# Reading an Antibody Interface on a Fimbrial Assembly Protein

Target, a fimbrial assembly protein from Arsenophonus (possibly one domain of it): MLVGLLIGCTSINKDVDIAIVTRTQLGIAYLSGGNYPAASYHFKKIMLAEPNNGIANLGMAVMMRQQKQPELALKYFKVAMRSSAINNTSMRYYYLDFLCSENIS

Starting antibody, heavy and light variable domains: VH: EVQLQQSGAELVRPGASVKLSCTASGFTPIYDFFHWVKQRPEQGLEWIGRIYPRTGDIRYAPKFQDKATITADTSSNTAYLQLSSLTSEDTAVYYCTRYALGFLKRTFYWGQGTTLTVSS VL: DIQMTQTTSSLSASLGDRVTISCRASQDIKPLLNWYQQKPDGTVKLLIYYASKLQSGVPSRFSGSGSGTDYSLTISNLEQEDIATYFCQQFLGGQWTFGGGTKVEIK

Backbone model:
Amino acid sequence: MLVGLLIGCTSINKDVDIAIVTRTQLGIAYLSGGNYPAASYHFKKIMLAEPNNGIANLGMAVMMRQQKQPELALKYFKVAMRSSAINNTSMRYYYLDFLCSENIS
Amino acid sequence: EVQLQQSGAELVRPGASVKLSCTASGFTPIYDFFHWVKQRPEQGLEWIGRIYPRTGDIRYAPKFQDKATITADTSSNTAYLQLSSLTSEDTAVYYCTRYALGFLKRTFYWGQGTTLTVSS
Amino acid sequence: DIQMTQTTSSLSASLGDRVTISCRASQDIKPLLNWYQQKPDGTVKLLIYYASKLQSGVPSRFSGSGSGTDYSLTISNLEQEDIATYFCQQFLGGQWTFGGGTKVEIK
Repeated sequence: MLVGLLIGCTSINKDVDIAIVTRTQLGIAYLSGGNYPAASYHFKKIMLAEPNNGIANLGMAVMMRQQKQPELALKYFKVAMRSSAINNTSMRYYYLDFLCSENIS
Repeated sequence: EVQLQQSGAELVRPGASVKLSCTASGFTPIYDFFHWVKQRPEQGLEWIGRIYPRTGDIRYAPKFQDKATITADTSSNTAYLQLSSLTSEDTAVYYCTRYALGFLKRTFYWGQGTTLTVSS
Repeated sequence: DIQMTQTTSSLSASLGDRVTISCRASQDIKPLLNWYQQKPDGTVKLLIYYASKLQSGVPSRFSGSGSGTDYSLTISNLEQEDIATYFCQQFLGGQWTFGGGTKVEIK
């Protein structure tokens, strides 16, 4: 089995995944503490590498909702809900709660 | 309900090797790490290392790089800690802990611990 | 390496006392700090995550505070079941480090 394929598969994926995990932790921690500029910074850095990252888009959606920007929140929620990597009951709950509170069908 | 089940106590002789296991149950989130931690009776908690099973990324504390080998089997949701060239300094309780990261849910589950005794 | 220091290794207090346990990091760990309780039987339980957030199922008498390098865990009304050793832990980046632990005993 030859050199180019093995090197490409192992090295590139590992480095990207670790950096994204670290920024996810920071984004969520700052969001929990109400530091929205810092949370936004980290979520946006994630989305530069993975535009459809479910946790980053959900984080942006929750922030936009808290800042009374429901049109932007909906945009981010829709991207988060399309993520195959984060399809779980908690994410669906946030989305449904948002739709209900904004009276969106 | 038990989220992490560790293998049973081990009594081994110096110079041998041992392989400890830790099996997780329940839902697997996107970022799911297995960590190993050592605790000797007169000392605190020492982080050995961790594995990210999805990519195979492993990190060891420098102290354990030549002592420990961490592996994982994603099909059985099990992590392993192999310890080599055992000495009395390896007598300890070894904890497996799971760090599972999601947006609304994160877990730092700890296994029950596995006691390793190295005795001649 | 980020070093975590708990300078108090043990303390004794009476039931009902307010107990505060300190933890210091060798550098800014952002809010990425956990507090754990280890019971005498060896069972380890998460109490506080992100420095100040109470884990589900943990009694409200536990609280965490701090930022940057200085952190503390407070038990507002010490109970018999709180006899344990308490550890802080940082999780910035890919490596974990733990404080040395603070053993809490009832007089």

Residues are numbered sequentially along each chain. The antibody's site on the target is mostly helical and largely nonpolar, with Ile18, Val21, Ile28, Leu31, Ile55, Leu58 and Val62 among its residues. Thr22, Thr24 and Gln25 add polar spots, and loops contribute Asp15, Val16, Ala85 and Ile86. In the starting model, heavy Phe103 reaches across many of the nonpolar residues, while the light chain covers the stretch from Gln25 to Ser32.

Every structure here is computed, and any effect on binding is a computer's prediction, not a measurement. Each round tries one change, or several together, on the working design, which is replaced only when a variant ranks better.

## Round 1: light Lys53→Gln

Consider light Lys53→Gln, in CDR-L2. Does it raise, lower, or preserve binding to the target?

Result: It is predicted to raise it, so Gln53 joins the working design. Lys53 touches target Ser32 and hydrogen-bonds to its backbone; Gln53 keeps the touch but loses the bond. Elsewhere, heavy Thr55 gains a hydrogen bond to the backbone of Lys14, and heavy Leu101 reaches Ile28. Perhaps an uncharged side chain suits neutral Ser32 better, though the local contacts alone don't show a gain.

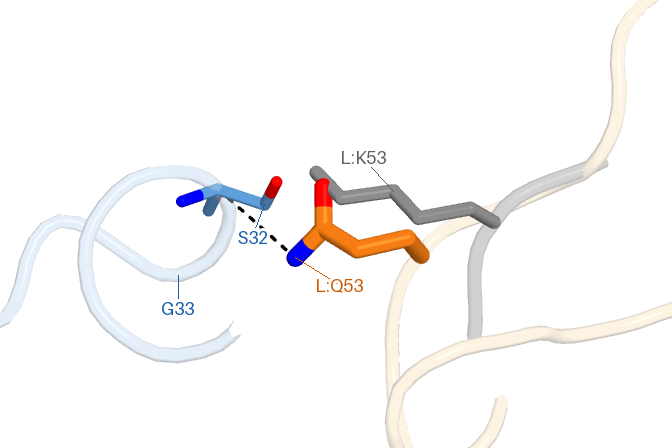
Light Lys53→Gln beside target Ser32 and Gly33, with the old side chain gray, the new one orange and the target blue. In every panel, a dashed line is a polar contact in that particular model; some don't hold up in repeat predictions, and the text doesn't count them.

## Round 2: heavy Tyr31→Ile, light Lys30→Ser, light Pro31→Leu

If you can, please tell me: with heavy Tyr31→Ile in CDR-H1 plus light Lys30→Ser and Pro31→Leu in CDR-L1, does the binder become less sticky toward the target?

Result: Yes, it is predicted to be less sticky, and the working design stays as it was. Heavy Ile31 trades Val21 for Ile55 and Ile86. Light Ser30 hardly reaches Leu26, which Lys30 touches, and light Leu31 loses Tyr30. The short serine probably offers Leu26 too little surface, but three changes arrive together, so the blame can't be divided.

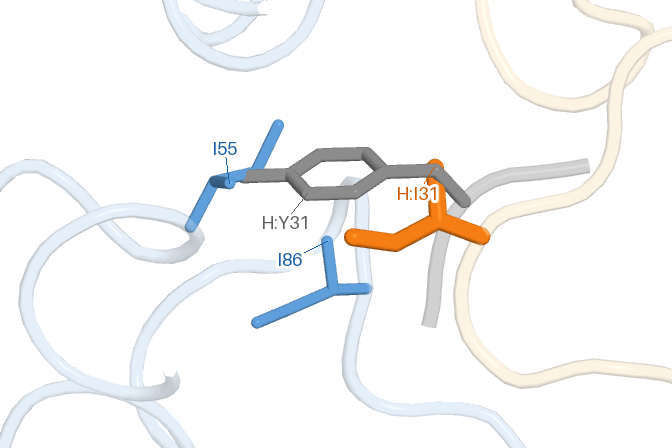
Heavy Tyr31→Ile near target Ile55 and Ile86, with the old binder laid onto the new pose.

## Round 3: light Gly94→Leu

Would light Gly94→Leu, in CDR-L3, disrupt binding to the target?

Result: No, it is predicted to enhance binding, and Leu94 is carried forward. Gly94 has no steady contact with the target, whereas Leu94 rests against Val21. The likely reason is simple: a nonpolar side chain now meets a nonpolar target residue where there was no side chain before.

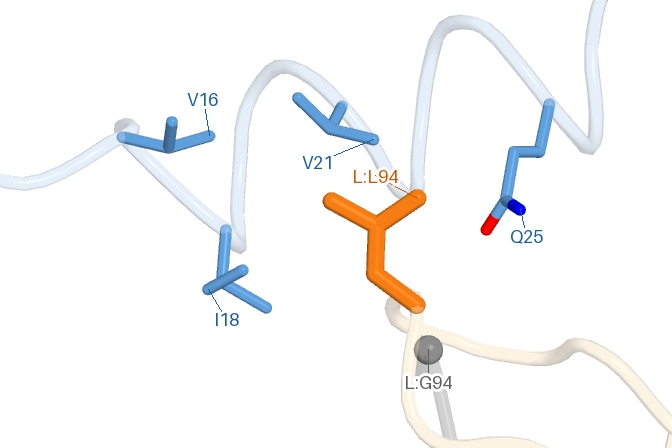
Light Gly94→Leu with target Val16, Ile18, Val21 and Gln25.

## Round 4: light Phe91→Asn

What does light Phe91→Asn, also in CDR-L3, do to the binder's affinity for the target?

Result: It is predicted to lower it, so Phe91 stays. This is surprising at first, because Asn91 keeps the backbone hydrogen bond to Gln25 and adds one from its side chain. But neighboring light Gly93 loses its own backbone bond to Gln25, and heavy Phe103 loses one to Tyr94. Those losses may outweigh the gain.

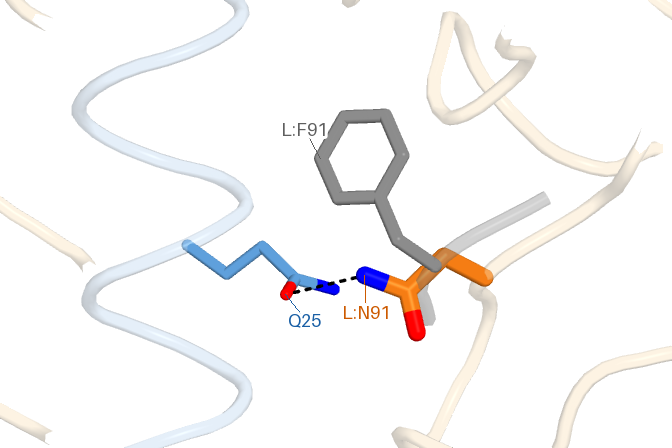
Light Phe91→Asn beside target Gln25.

## Round 5: light Gly93→Ser

So if I introduce light Gly93→Ser, between those two CDR-L3 positions, does binding go down?

Result: Yes, it is predicted to drop sharply, and Gly93 stays. Its backbone hydrogen bond to Gln25 disappears, and Ser93 finds no steady contact of its own. Heavy Thr55 and Phe103 also lose hydrogen bonds to the target. Glycine has no side chain, so even a small one may be enough to upset this spot.

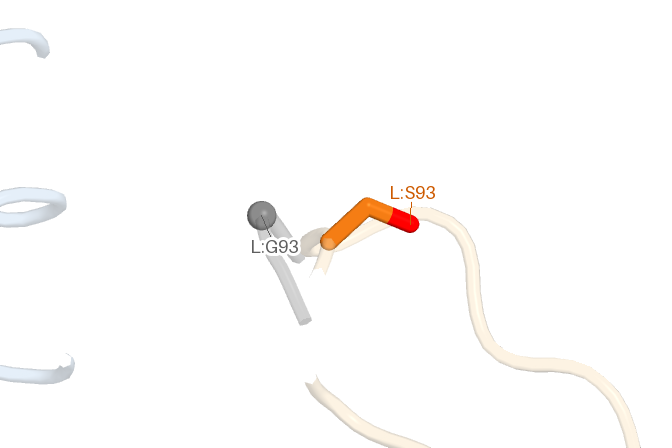
Light Gly93→Ser, with the old binder laid onto the new pose and no target residue close enough to be drawn.

## Round 6: light Gly93→Asp

Is light Gly93→Asp, a charged replacement at the same position, likely to be harmful to binding?

Result: Yes, it is predicted to be harmful, though less severely than serine, and Gly93 stays. The backbone bond to Gln25 is lost again, and Asp93 comes only marginally near Ile18 and Thr22. Light Leu92 gains a backbone hydrogen bond to Thr22, without rescuing the ranking. Since uncharged serine fares worse, charge is unlikely to be the main problem; losing glycine fits both results.

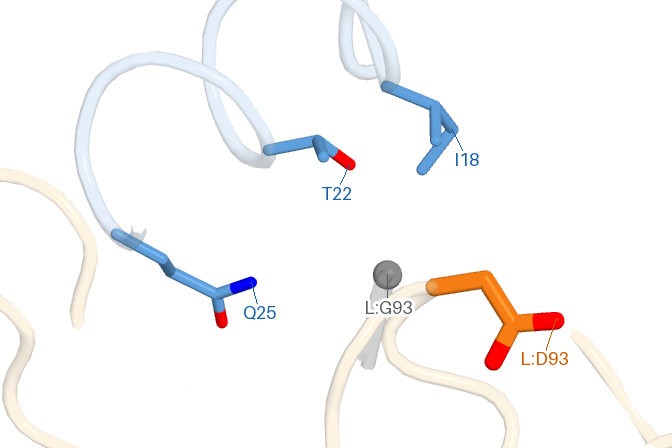
Light Gly93→Asp with target Ile18, Thr22 and Gln25.

## Round 7: heavy Leu101→Asn

Consider heavy Leu101→Asn, in CDR-H3. Does it raise, lower, or preserve binding to the target?

Result: It is predicted to lower it by a wide margin, so Leu101 stays. Leu101 lies against Thr24 and Gln25; Asn101 leaves both and only just approaches Met91. Heavy Thr55 and Asp57 also lose hydrogen bonds to the target's backbone. A polar side chain is probably a poor substitute for leucine here.

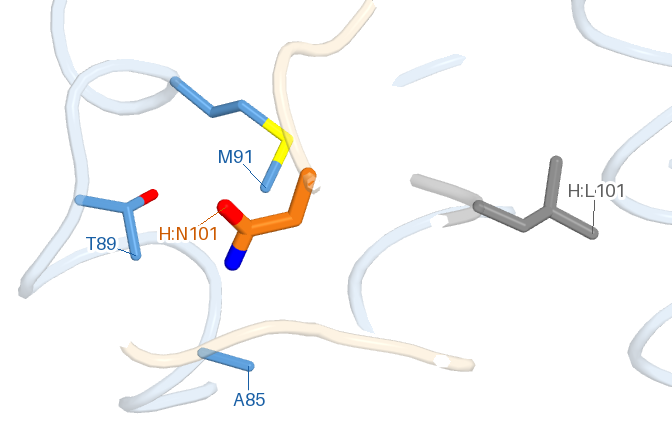
Heavy Leu101→Asn near target Ala85, Thr89 and Met91, with the old binder laid onto the new pose.

## Round 8: heavy Thr55→Asn, light Pro31→Leu, light Gly93→Asp

If you can, please tell me: with heavy Thr55→Asn in CDR-H2, light Pro31→Leu and light Gly93→Asp, does the binder become less sticky toward the target?

Result: Yes, it is predicted to be less sticky, and none of the three is kept. Heavy Asn55 loses the hydrogen bond to the backbone of Lys14, and light Asp93 again lacks the bond to Gln25. Light Leu31 still touches Tyr30. Gly93→Asp also ranks worse alone, so it may contribute here, but the shares of the other two remain unknown.

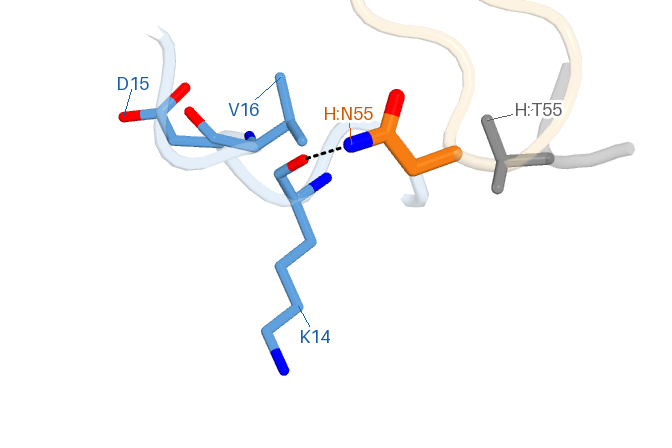
Heavy Thr55→Asn with target Lys14, Asp15 and Val16.

## Round 9: light Phe91→Tyr

Would light Phe91→Tyr, which keeps an aromatic ring, disrupt binding to the target?

Result: Yes, binding is predicted to be badly disrupted, and Phe91 stays. The whole pose shifts. Tyr91 loses the backbone bond to Gln25 and is left only loosely near Gln25 and Ala29, while light Pro31 loses Tyr30. Tyrosine adds a polar hydroxyl to phenylalanine, and that small addition may be unwelcome here.

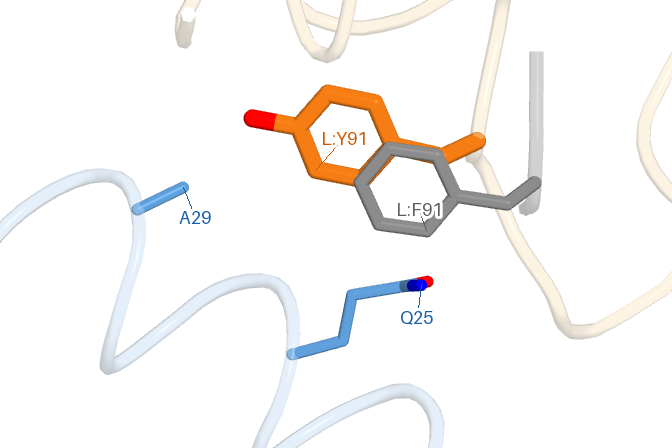
Light Phe91→Tyr with target Gln25 and Ala29.

## Round 10: heavy Thr55→Asn, light Pro31→Leu, light Phe91→Asn

What does the combination of heavy Thr55→Asn, light Pro31→Leu and light Phe91→Asn do to the binder's affinity for the target?

Result: It is predicted to lower it, so the working design is unchanged. Heavy Asn55 keeps the hydrogen bond to the backbone of Lys14, light Leu31 keeps Tyr30, and light Asn91 keeps its backbone bond to Gln25. Light Gly93, however, loses its bond to Gln25, just as it does with Phe91→Asn alone. That shared loss may matter, though the trio doesn't isolate it.

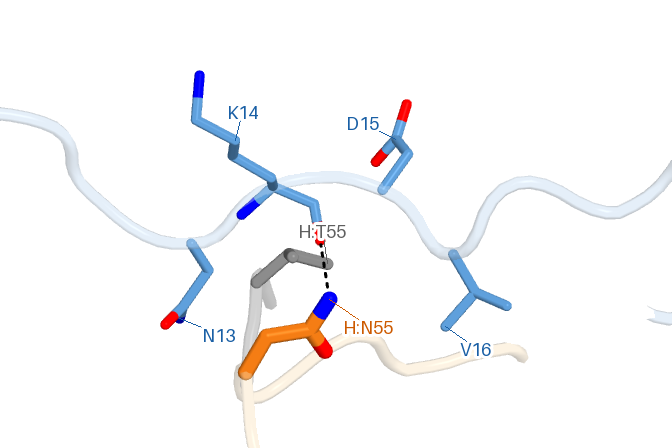
Heavy Thr55→Asn with target Asn13, Lys14, Asp15 and Val16.

## Round 11: heavy Leu101→Phe

So if I introduce heavy Leu101→Phe, a larger nonpolar side chain, does binding go down?

Result: Yes, it is predicted to drop, and Leu101 stays. Yet Phe101 keeps Thr24 and Gln25 and adds Val21, and light Phe91 gains contact with Gln25. The contacts don't explain the result; the extra bulk may simply be a poor fit.

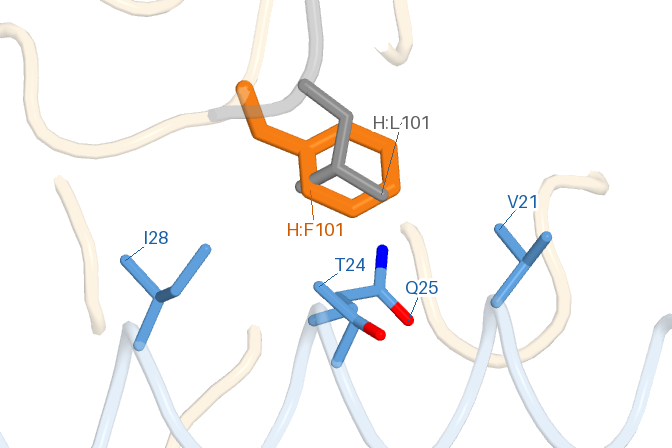
Heavy Leu101→Phe with target Val21, Thr24, Gln25 and Ile28.

## Round 12: heavy Tyr31→Ser

Is heavy Tyr31→Ser, in CDR-H1, likely to be harmful to binding?

Result: Yes, it is predicted to be very harmful, so Tyr31 stays. Tyr31 lies against Val21, while Ser31 scarcely reaches it. Heavy Thr55 also loses its hydrogen bond to the backbone of Lys14. Serine is much smaller and has no ring, so it probably leaves Val21 poorly covered.

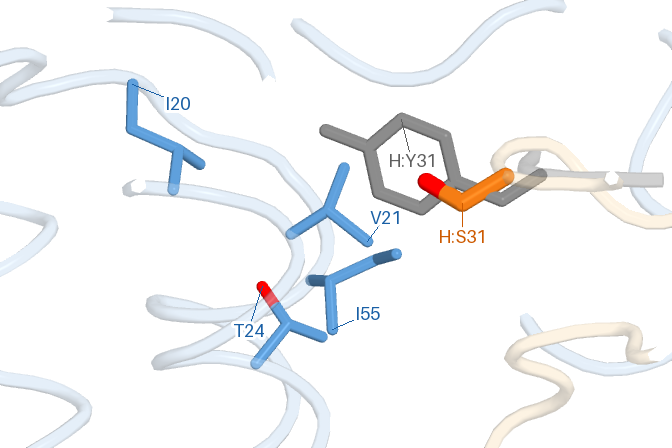
Heavy Tyr31→Ser with target Ile20, Val21, Thr24 and Ile55.

## Round 13: heavy Phe27→Tyr, heavy Phe33→Arg, light Leu94→Ile

Consider heavy Phe27→Tyr and Phe33→Arg, both in CDR-H1, together with light Leu94→Ile. Do they raise, lower, or preserve binding to the target?

Result: They are predicted to lower it greatly, and all three are dropped. The model can't place this variant reliably, so there are no new contacts to compare. In the working design, heavy Phe33 touches Val16 and light Leu94 touches Val21, while heavy Phe27 has no steady contact. A charged arginine in place of Phe33 is a plausible culprit, but nothing here isolates it.

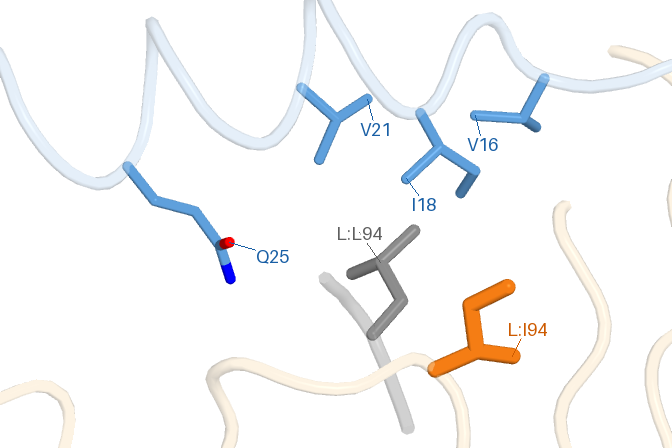
Light Leu94→Ile with target Val16, Ile18, Val21 and Gln25, the variant laid onto the earlier design's pose.

## Round 14: heavy Thr55→Asn, heavy Leu101→Ile, heavy Arg106→Leu

If you can, please tell me: with heavy Thr55→Asn, plus Leu101→Ile and Arg106→Leu in CDR-H3, does the binder become less sticky toward the target?

Result: No, it is predicted to become stickier, and all three changes are carried forward. Asn55 gives up Lys14 for marginal proximity to Asp15 and Val16. Ile101 has only light contact with Val21, Thr24, Ile28 and Ile55. Leu106, by contrast, meets Gln25 and Ile28, where Arg106 has no steady contact. Swapping a charge for a nonpolar side chain near Ile28 may help, but the three changes aren't separated.

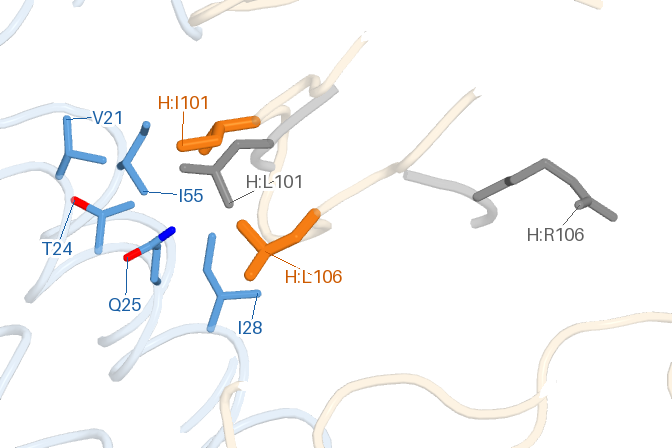
Heavy Leu101→Ile and Arg106→Leu with target Val21, Thr24, Gln25, Ile28 and Ile55.

## Round 15: light Lys30→Tyr

Would light Lys30→Tyr, in CDR-L1, disrupt binding to the target?

Result: No, binding is predicted to be essentially undisturbed, and the working design keeps Lys30. Both side chains rest against Leu26, which may be why the exchange matters so little.

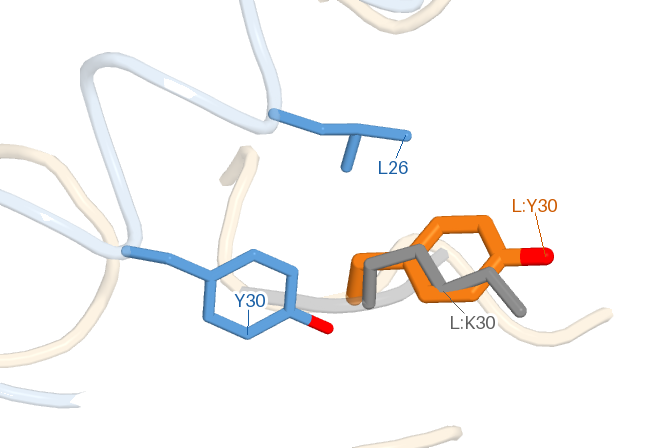
Light Lys30→Tyr with target Leu26 and Tyr30.

## Round 16: heavy Ile30→Pro

What does heavy Ile30→Pro, in CDR-H1, do to the binder's affinity for the target?

Result: Nothing meaningful; predicted affinity holds steady, and Ile30 stays. Proline, also nonpolar, touches the same two residues, Ile55 and Ala85, which fits the unchanged ranking.

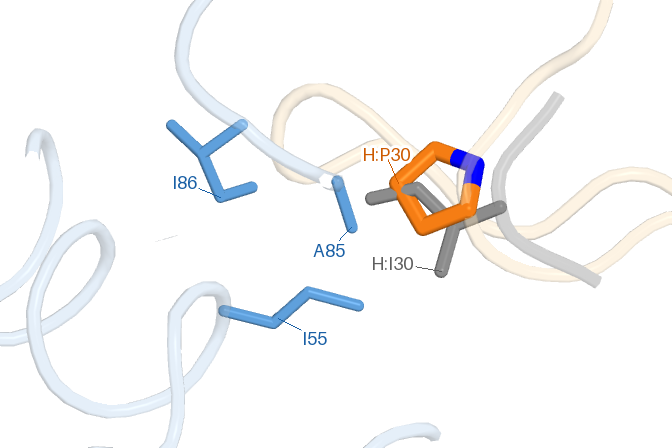
Heavy Ile30→Pro with target Ile55, Ala85 and Ile86.

## Round 17: heavy Arg54→Lys, light Leu32→Pro, light Gly93→His

So if I introduce heavy Arg54→Lys in CDR-H2, light Leu32→Pro in CDR-L1 and light Gly93→His in CDR-L3, does binding go down?

Result: Yes, it is predicted to drop, and none is kept. Heavy position 54 has no steady contact before or after. Light Pro32 keeps Leu26 but loses Gln25, and light His93 loses the backbone bond to Gln25. The weaker hold on Gln25 may explain the drop, though the changes aren't tested separately.

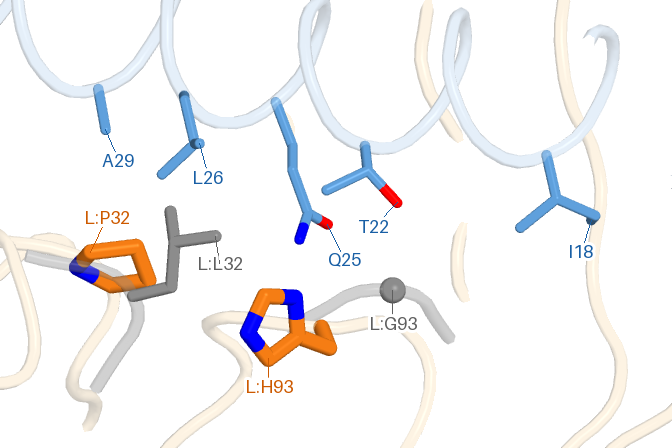
Light Leu32→Pro and Gly93→His with target Ile18, Thr22, Gln25, Leu26 and Ala29.

## The final design

The best design overall is the one from round 14, predicted to bind far better than the start. It carries light Lys53→Gln and Gly94→Leu, and heavy Thr55→Asn, Leu101→Ile and Arg106→Leu.

Final antibody, heavy and light variable domains: VH: EVQLQQSGAELVRPGASVKLSCTASGFTPIYDFFHWVKQRPEQGLEWIGRIYPRNGDIRYAPKFQDKATITADTSSNTAYLQLSSLTSEDTAVYYCTRYAIGFLKLTFYWGQGTTLTVSS VL: DIQMTQTTSSLSASLGDRVTISCRASQDIKPLLNWYQQKPDGTVKLLIYYASQLQSGVPSRFSGSGSGTDYSLTISNLEQEDIATYFCQQFLGLQWTFGGGTKVEIK

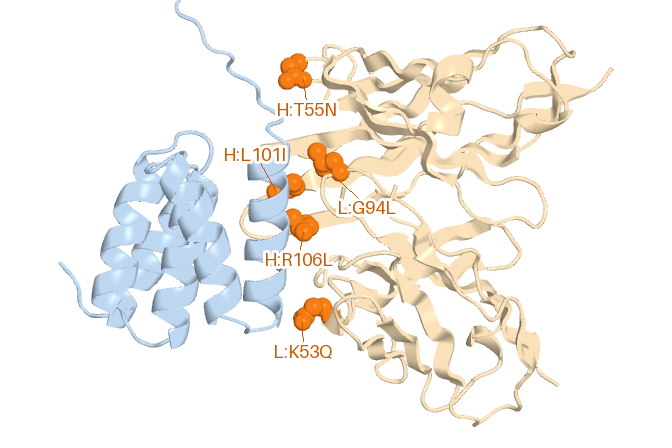
The whole final complex, with the target pale blue, the binder pale orange and the side chains that differ from the start as orange spheres.

## What this target wants from a binder

The predictions favor nonpolar side chains over the target's helical surface. Light position 94 does well with leucine against Val21. Heavy position 101 favors a mid-sized nonpolar residue: asparagine fares very badly, phenylalanine less so, and isoleucine is accepted alongside two other changes. Leucine at heavy 106 looks promising beside Gln25 and Ile28, but is never tested alone.

Gln25 deserves special care. Light Gly93 and Phe91 both offer it backbone hydrogen bonds, and every variant that changes either one ranks worse, alone or in company. The predictions favor leaving both as they are.

Heavy Tyr31 is worth keeping for its cover of Val21, since serine there is very costly. Heavy 30 tolerates proline and light 30 tolerates tyrosine, so these positions offer some freedom. At light 53, neutral glutamine is preferred to lysine, for reasons the contacts leave unclear. Asparagine at heavy 55 appears in both better and worse combinations, so its own value is open.

What to avoid, then, is a side chain at light 93, added polarity at light 91 or heavy 101, and a very small residue at heavy 31. Heavy Phe103 and Leu104 touch much of the nonpolar surface but are never varied, so their importance is only inferred.